The target is a PqqD family protein from Bacteroides: MMIDNRILHTKNNLKLRKIGNQYMIVEVCDELINMSDVYSMNKTAANIWERIDKGGCTFDELLEFICDTYDVLKDKASYDLKKLLEEWESYGLIY

The starting antibody Fv, numbered sequentially along its heavy and light chains: VH: EVQLVESGGGLVQPGGSLRLSCAASGFTLRRYQMHWVRQAPGKGLEWVASIISYSGYTSYADSVKGRFTISADTSKNTAYLQMNSLRAEDTAVYYCARDRPNREIGFFHRGFHYWGQGTLVTVSS VL: DIQMTQSPSSLSASVGDRVTITCRASQSIYDYLAWYQQKPGKAPKLLIYSATTLQSGVPSRFSGSRSGTDFTLTISSLQPEDFATYYCQQLDPSPWTFGQGTKVEIK

Folding the sequences together gives this model.
């Protein structure tokens, strides 16, 4: 689904927080200190989020990052990454 | 302890309307994709609709598009299924279920980990 | 839409038997497949996700495997409490279709 290889960006005002062994995306508003939990993820997804959050990233760059960081077959990583990014787009977390 | 409790089922005439509720406890509904799945008497499972509360994203099976509306009230931690223009083939037990992301390198694998007890909808004249 | 062809539709087996249930997807879904157990009058219970991963709390006699688009649920030694209907579900693209179910009866 996410195949056009554009540079992906995280939505503004989202912060990643670690709570216990889980990671959560929270939405923060400057005029009110209002932190709403909007998405839960594991550490692997959090690492991918942080890579995008550091100035943007294409699908191919993310796939290379995953294959360099984890012991995973490239075709499985590509399939799972596509599904993850489609979910994040559906949640409105990336553009 | 995660729990999902459906309510609002009952007997309704063809063409009628009914609203189902799915009250969630033990987790924040806003964080998860929620689903409705139905099972006609003696038949298999059929996915009906899904919602992501934060974004408002919804999706529907072709069999219910235009007639059913899934929604959520995050202040009440409750999902809803508004069913309009009901037909005899909509007769089923309706379950709500919660999706869950994968925790491993397969960091996105779906599974309906939690289900409610179901609520029966009977469409009959 | 992806069709999930589940077989057999029903089977009878004795306690202690090895039971095998199969699902075939009409196209590749990779490992995006789940197995559920449903007892009469109850909601489905997740047994296996990602084709082969056993859900927490599920007895180790249950296992899943994948060969291409063919998926198998195996019960290595059938127990009396395993009398139920079993469903596969594909979780790749929506609609997230279920197989038709396999009713397991104990002789």
């Amino acid at each position: 689904m996410m195949i056009d290889n554009r540079i992906l960006h995280t939505k503004n005002n989202l912060k990643l927080r670690k709570i216990g062994n889980q990671y959560m995306i929270v939405e923060v508003c400057d005029e009110l200190i209002n932190m709403s939990d909007v998405y839960s993820m594991n550490k692997t997804a959090a690492n991918i989020w942080e890579r995008i959050d550091k100035g943007g990233c294409t699908f191919d760059e993310l796939l290379e990052f995953i294959c360099d960081t984890y012991d995973v077959l490239k075709d499985k990583a590509s399939y799972d990454l596509k599904k993850l990014l489609e979910e994040w787009e559906s949640y409105g977390l990336i553009y | 302890e995660v729990q999902l409790v459906e309510s609002g089922g009952g007997l309704v005439q063809p063409g009628g309307s009914l609203r189902l509720s799915c009250a969630a406890s033990g987790f924040t509904l806003r964080r998860y994709q929620m689903h409705w799945v139905r099972q006609a008497p003696g038949k298999g499972l059929e996915w009906v609709a899904s919602i992501i509360s934060y974004s408002g994203y919804t999706s529907y099976a072709d069999s219910v598009k235009g007639r059913f509306t899934i929604s959520a009230d995050t202040s009440k931690n409750t999902a809803y299924l508004q069913m309009n223009s009901l037909r005899a083939e909509d007769t089923a037990v309706y379950y709500c279920a919660r999706d869950r992301p994968n925790r491993e390198i397969g960091f996105f694998h779906r599974g309906f980990h939690y289900w409610g007890q179901g609520t029966l909808v009977t469409v009959s004249s | 839409d992806i069709q999930m062809t589940q077989s057999p539709s029903s089977l009878s087996a004795s306690v202690g038997d090895r039971v095998t249930i199969t699902c075939r997807a009409s196209q590749s879904i990779y490992d995006y497949l789940a197995w559920y157990q449903q007892k009469p009058g109850k909601a489905p219970k997740l047994l296996i996700y990602s084709a082969t991963t056993l859900q927490s709390g599920v007895p180790s006699r249950f296992s899943g495997s994948r060969s291409g688009t063919d998926f198998t649920l195996t019960i290595s030694s059938l127990q009396p409490e395993d009398f139920a209907t079993y469903y596969c579900q594909q979780l790749d693209p929506s609609p997230w279709t279920f197989g038709q179910g396999t009713k397991v009866e104990i002789k």

All structures and binding effects here are computed, and none has been measured.

Problem: In step 1, how does heavy Q33L + light Y30Q compare with the starting design?

Solution: Computed binding goes down, so the start remains the running best. Heavy Q33 (CDR-H1) had a backbone hydrogen bond with target Y91, and light Y30 (CDR-L1) lay against target K76 and Y79. The variant cannot be placed reliably, leaving the cause open.

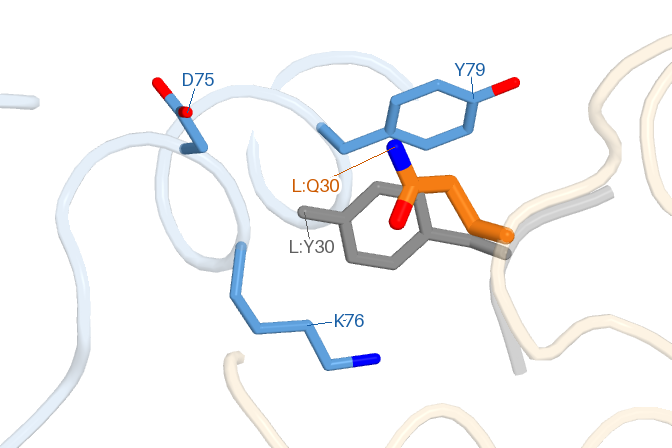
Light Y30Q near target D75, K76 and Y79, with the old side chain gray, the new one orange and the target blue. Dashes in these pictures mark polar contacts in a single prediction; the discussion ignores those that don't recur across predictions.

Problem: What does heavy I105F + F108T do in CDR-H3?

Solution: Predicted binding is improved, and both mutations are kept. Heavy I105 only grazed target T44, whereas F105 reaches T44, I48, I66, A77, D80 and L81, partly displacing heavy F107. An aromatic ring plausibly fills this largely hydrophobic helical patch better. Heavy T108 gives up the old packing on target K83, L84 and E87.

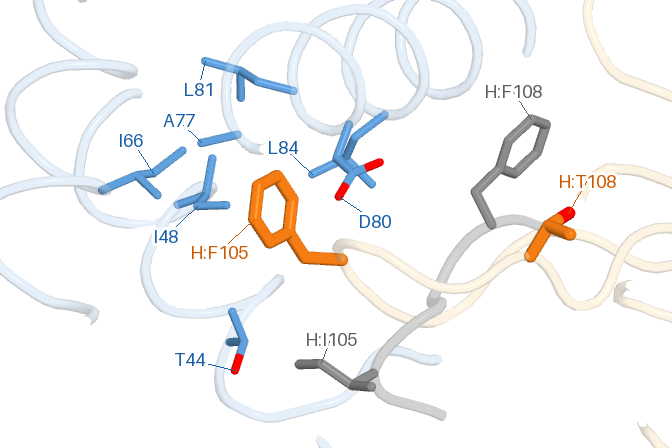
Heavy I105F + F108T with target T44, I48, I66, D80 and L81.

Problem: How does heavy S55Y + Y57L fare in CDR-H2?

Solution: The pair is predicted to be severely damaging and is dropped. Heavy S55 hydrogen-bonded to the backbone of target S90 and touched Y91, while heavy Y57 rested on S90. Tyrosine may be too bulky at 55, though no dependable pose emerges.

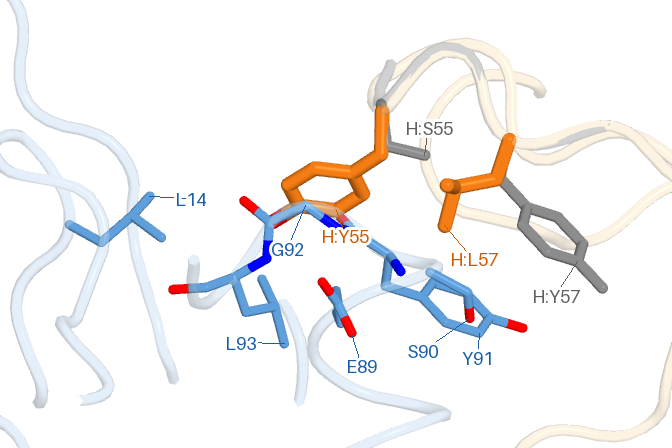
Heavy S55Y + Y57L beside target S90 and Y91.

Problem: What follows from heavy R30G + I52H + light I29F?

Solution: Computed binding goes down sharply, and the running best stands. Heavy R30 and light I29 hardly met the target, but heavy I52 lay against target S90 and Y91. Polar histidine may suit that spot poorly, but the variant's placement is uncertain and no mutation is isolated.

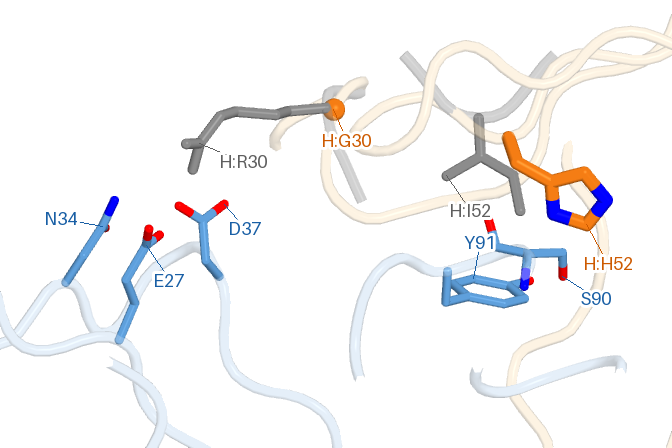
Heavy I52H + R30G near target N34, S90 and Y91.

Problem: What is the effect of heavy E104D + T108Y?

Solution: This step is predicted to be advantageous and becomes the running best. The shorter heavy D104 keeps its predecessor's contact with target N42 and adds a hydrogen bond to that backbone. Heavy F105 also gains a backbone bond with N42, suggesting a better-seated loop. Heavy Y108 only brushes target K83.

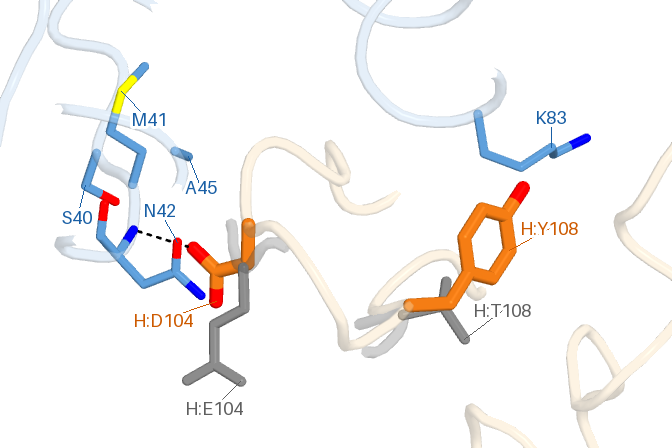
Heavy E104D + T108Y with target N42 and K83.

Problem: How does heavy D99N + R103L + light Y30Q compare?

Solution: Predicted binding is greatly reduced, so nothing is kept. Heavy R103 had leaned on target Y39 and Y91, and light Y30 on target Y79, while heavy D99 had no lasting contact. Without a credible new pose, the contacts cannot explain the loss.

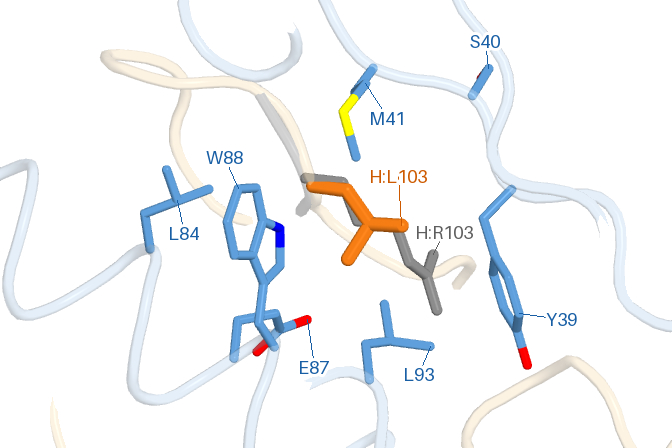
Heavy R103L near target Y39, W88 and L93.

Problem: And what of heavy R103L + light Y30Q + Y32F?

Solution: Computed binding goes up, and all three carry forward. Heavy L103 nestles against target Y39, W88 and L93, hydrophobic neighbors that plausibly suit leucine. Light Q30 still touches target Y79, and light F32 retains K83 but loses Y79. Comparison with step 6 casts suspicion on heavy D99N, perhaps through loop shape, although light Y32F also differs.

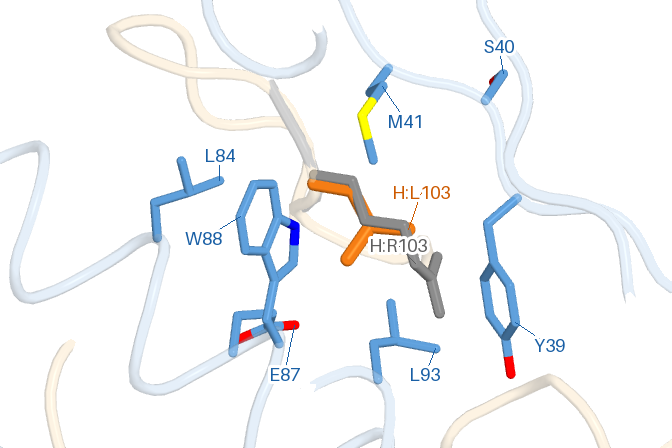
Heavy R103L with target Y39, M41, W88 and L93.

Problem: What happens with heavy Y57H + P101F?

Solution: It is predicted to be highly damaging and is discarded. Heavy H57 still rests on target S90, but heavy F101 trades proline's contact with target Y91 for Y39 and S40. Heavy N102 also stops packing against target E87, so the rigid proline may have been shaping CDR-H3.

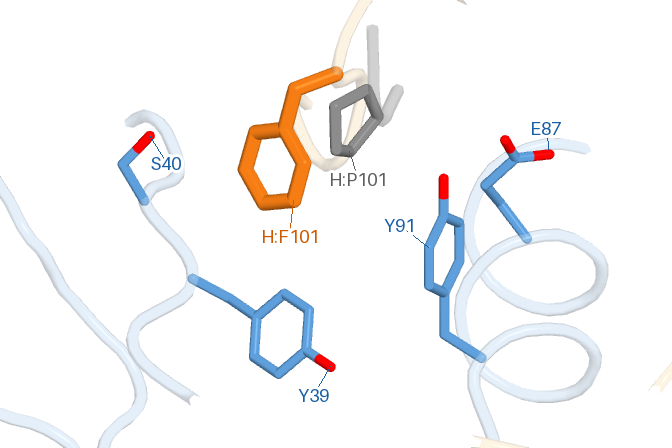
Heavy P101F among target Y39, S40, E87 and Y91.

Problem: Where does heavy Y54F + L103I leave the design?

Solution: Predicted binding is reduced, and the running best stays. Lacking a hydroxyl, heavy F54 loses the hydrogen bond to target K11 and lies against G92. Heavy I103 keeps leucine's partners, adding target M41 and a backbone bond with W88. Extra contacts evidently do not ensure a gain.

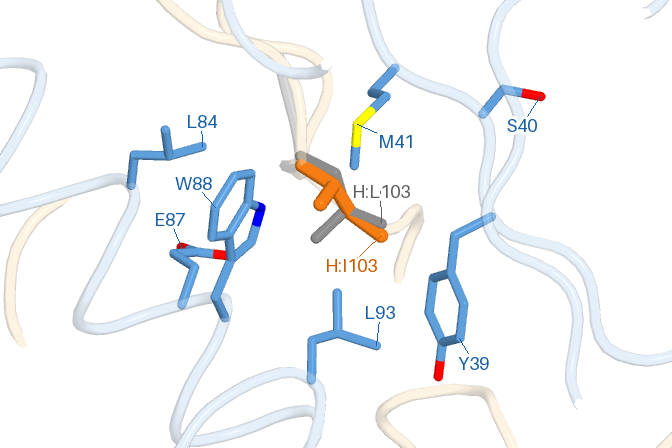
Heavy L103I with target Y39, M41, W88 and L93.

Problem: What comes of heavy D104L + Y108E + light D92E?

Solution: Computed binding goes down steeply, with no trustworthy pose, and the set is dropped. In the running best, heavy D104 bonds to the target N42 backbone, heavy Y108 to target D80, and light D92 (CDR-L3) to target Y79 and K83. Leucine's side chain cannot hydrogen-bond, and glutamate at 108 may repel D80.

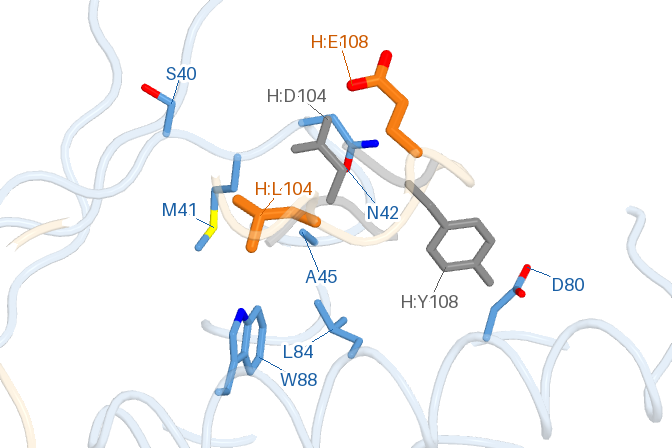
Heavy D104L + Y108E near target N42 and D80.

Problem: How does heavy N102G + Y108K perform?

Solution: Predicted binding is strongly reduced, so neither is adopted. Heavy K108 replaces a hydrogen bond to target D80 with a salt bridge. Heavy G102, however, loses asparagine's packing and backbone bond with target E87, and glycine's flexibility may loosen the loop.

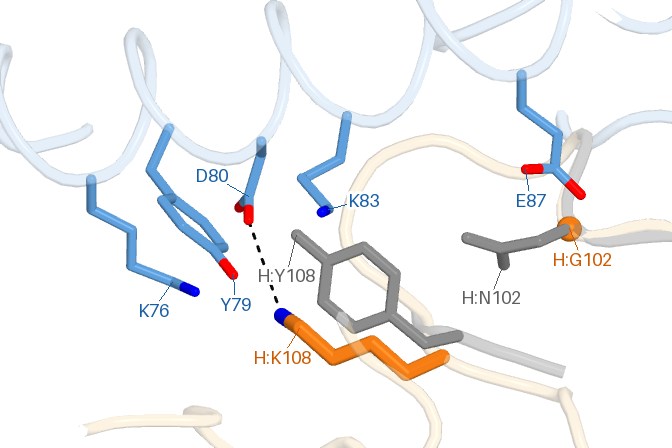
Heavy N102G + Y108K with target D80 and E87.

Problem: What does heavy Y108T + light D92A do?

Solution: The pair is predicted to be tolerated, with no clear change, and the running best stays. Heavy T108 loses the bond to target D80. Light A92 exchanges the hydrogen bond to target Y79 and salt bridge with K83 for a backbone bond with K83. The lost contacts appear dispensable.

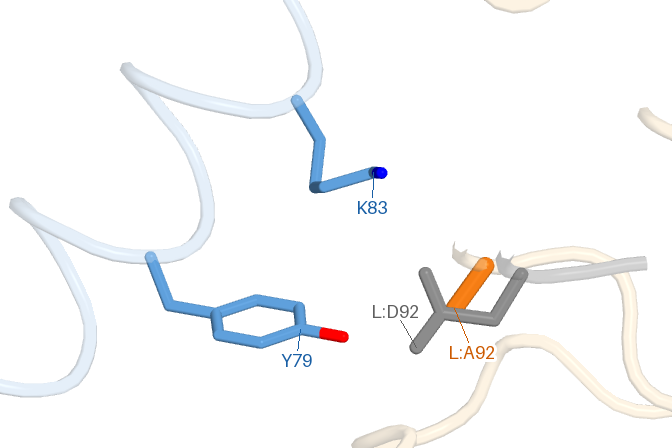
Light D92A beside target Y79 and K83.

Problem: What results from heavy Y32K + L103R + light Q30V?

Solution: Computed binding goes far down, and none is retained. Heavy Y32 skimmed target Y91, heavy L103 met Y39, W88 and L93, and light Q30 met Y79. The new pose is unreliable. Earlier designs accommodated arginine at 103, so that reversal may not explain so large a loss.

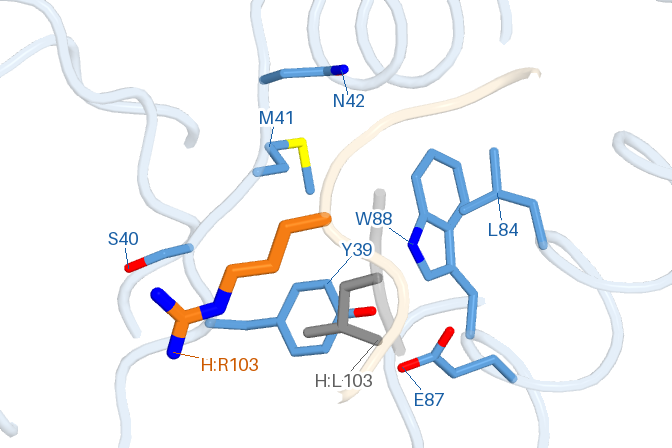
Heavy L103R near target Y39, M41 and W88.

Problem: How does heavy Q33K + I52M fare?

Solution: Predicted binding is improved, giving a new running best. Where glutamine had a backbone bond with target Y91, heavy K33 forms a salt bridge with E87, hydrogen-bonds to S90 and lies along Y91. Heavy M52 keeps Y91 but leaves S90. The charge pairing may outweigh contacts lost between heavy Y54 and target K11, and between heavy L103 and target W88 and L93.

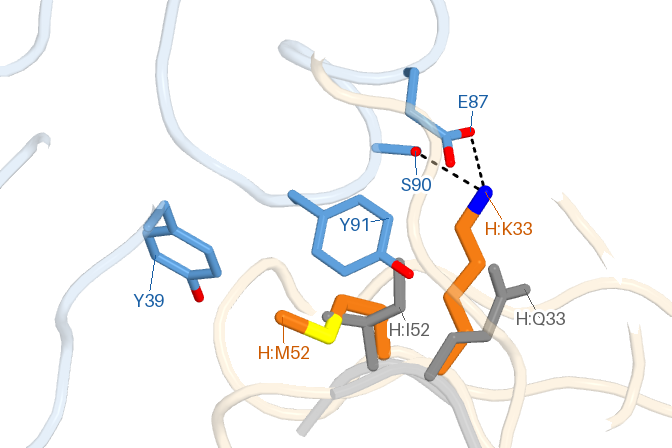
Heavy I52M + Q33K with target E87, S90 and Y91.

Problem: What is the effect of heavy Y54Q + light W96Y?

Solution: The pair is predicted to be damaging and is not kept. Heavy Q54 swaps packing on target G92 for a hydrogen bond to the Y91 backbone. Light 96 has no stable target contact in either form, so any effect there is probably indirect.

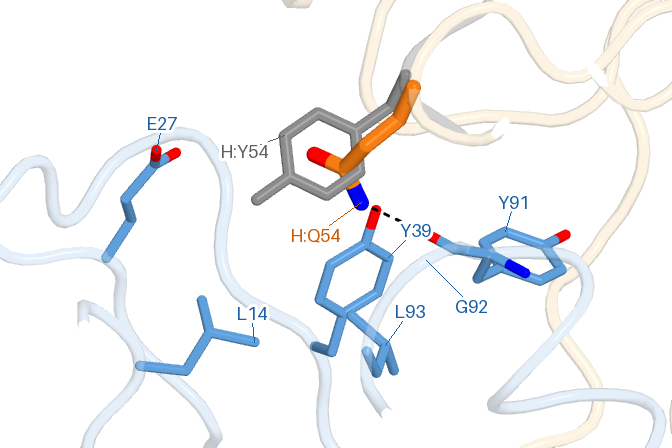
Heavy Y54Q near target Y91 and G92.

The best design comes from step 14, with predicted binding greatly improved over the start and a confidently modelled interface: VH: EVQLVESGGGLVQPGGSLRLSCAASGFTLRRYKMHWVRQAPGKGLEWVASIMSYSGYTSYADSVKGRFTISADTSKNTAYLQMNSLRAEDTAVYYCARDRPNLDFGFYHRGFHYWGQGTLVTVSS VL: DIQMTQSPSSLSASVGDRVTITCRASQSIQDFLAWYQQKPGKAPKLLIYSATTLQSGVPSRFSGSRSGTDFTLTISSLQPEDFATYYCQQLDPSPWTFGQGTKVEIK

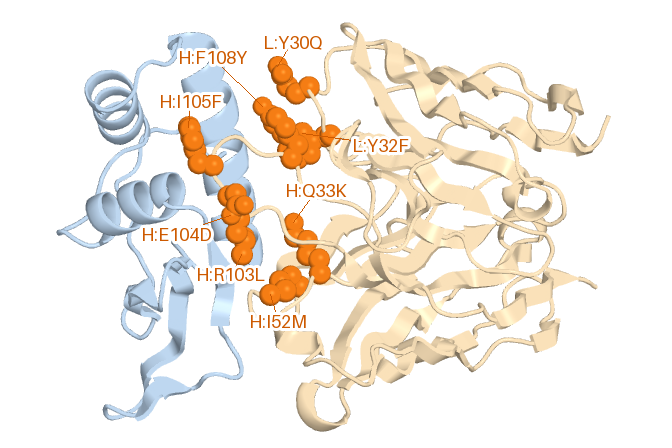
The final complex, with the target pale blue, the binder pale orange and side chains that differ from the start as orange spheres.

Although mutations were always tested in groups, the predictions favor a CDR-H3 with phenylalanine at heavy 105 against target I48, I66, L81 and L84, a short hydrogen-bonding aspartate at 104 by target N42, and leucine at 103 against target Y39. They also favor lysine at heavy 33 for target E87, with methionine at 52, a small serine at 55 and tyrosine at 54 and 57 around target S90 to G92. The polar contacts of heavy 108 and light 92 seem less essential.

The predictions discourage replacing heavy D99, P101 or N102, which may shape the loop, adding bulk at heavy 55, and placing an acidic side chain beside target D80.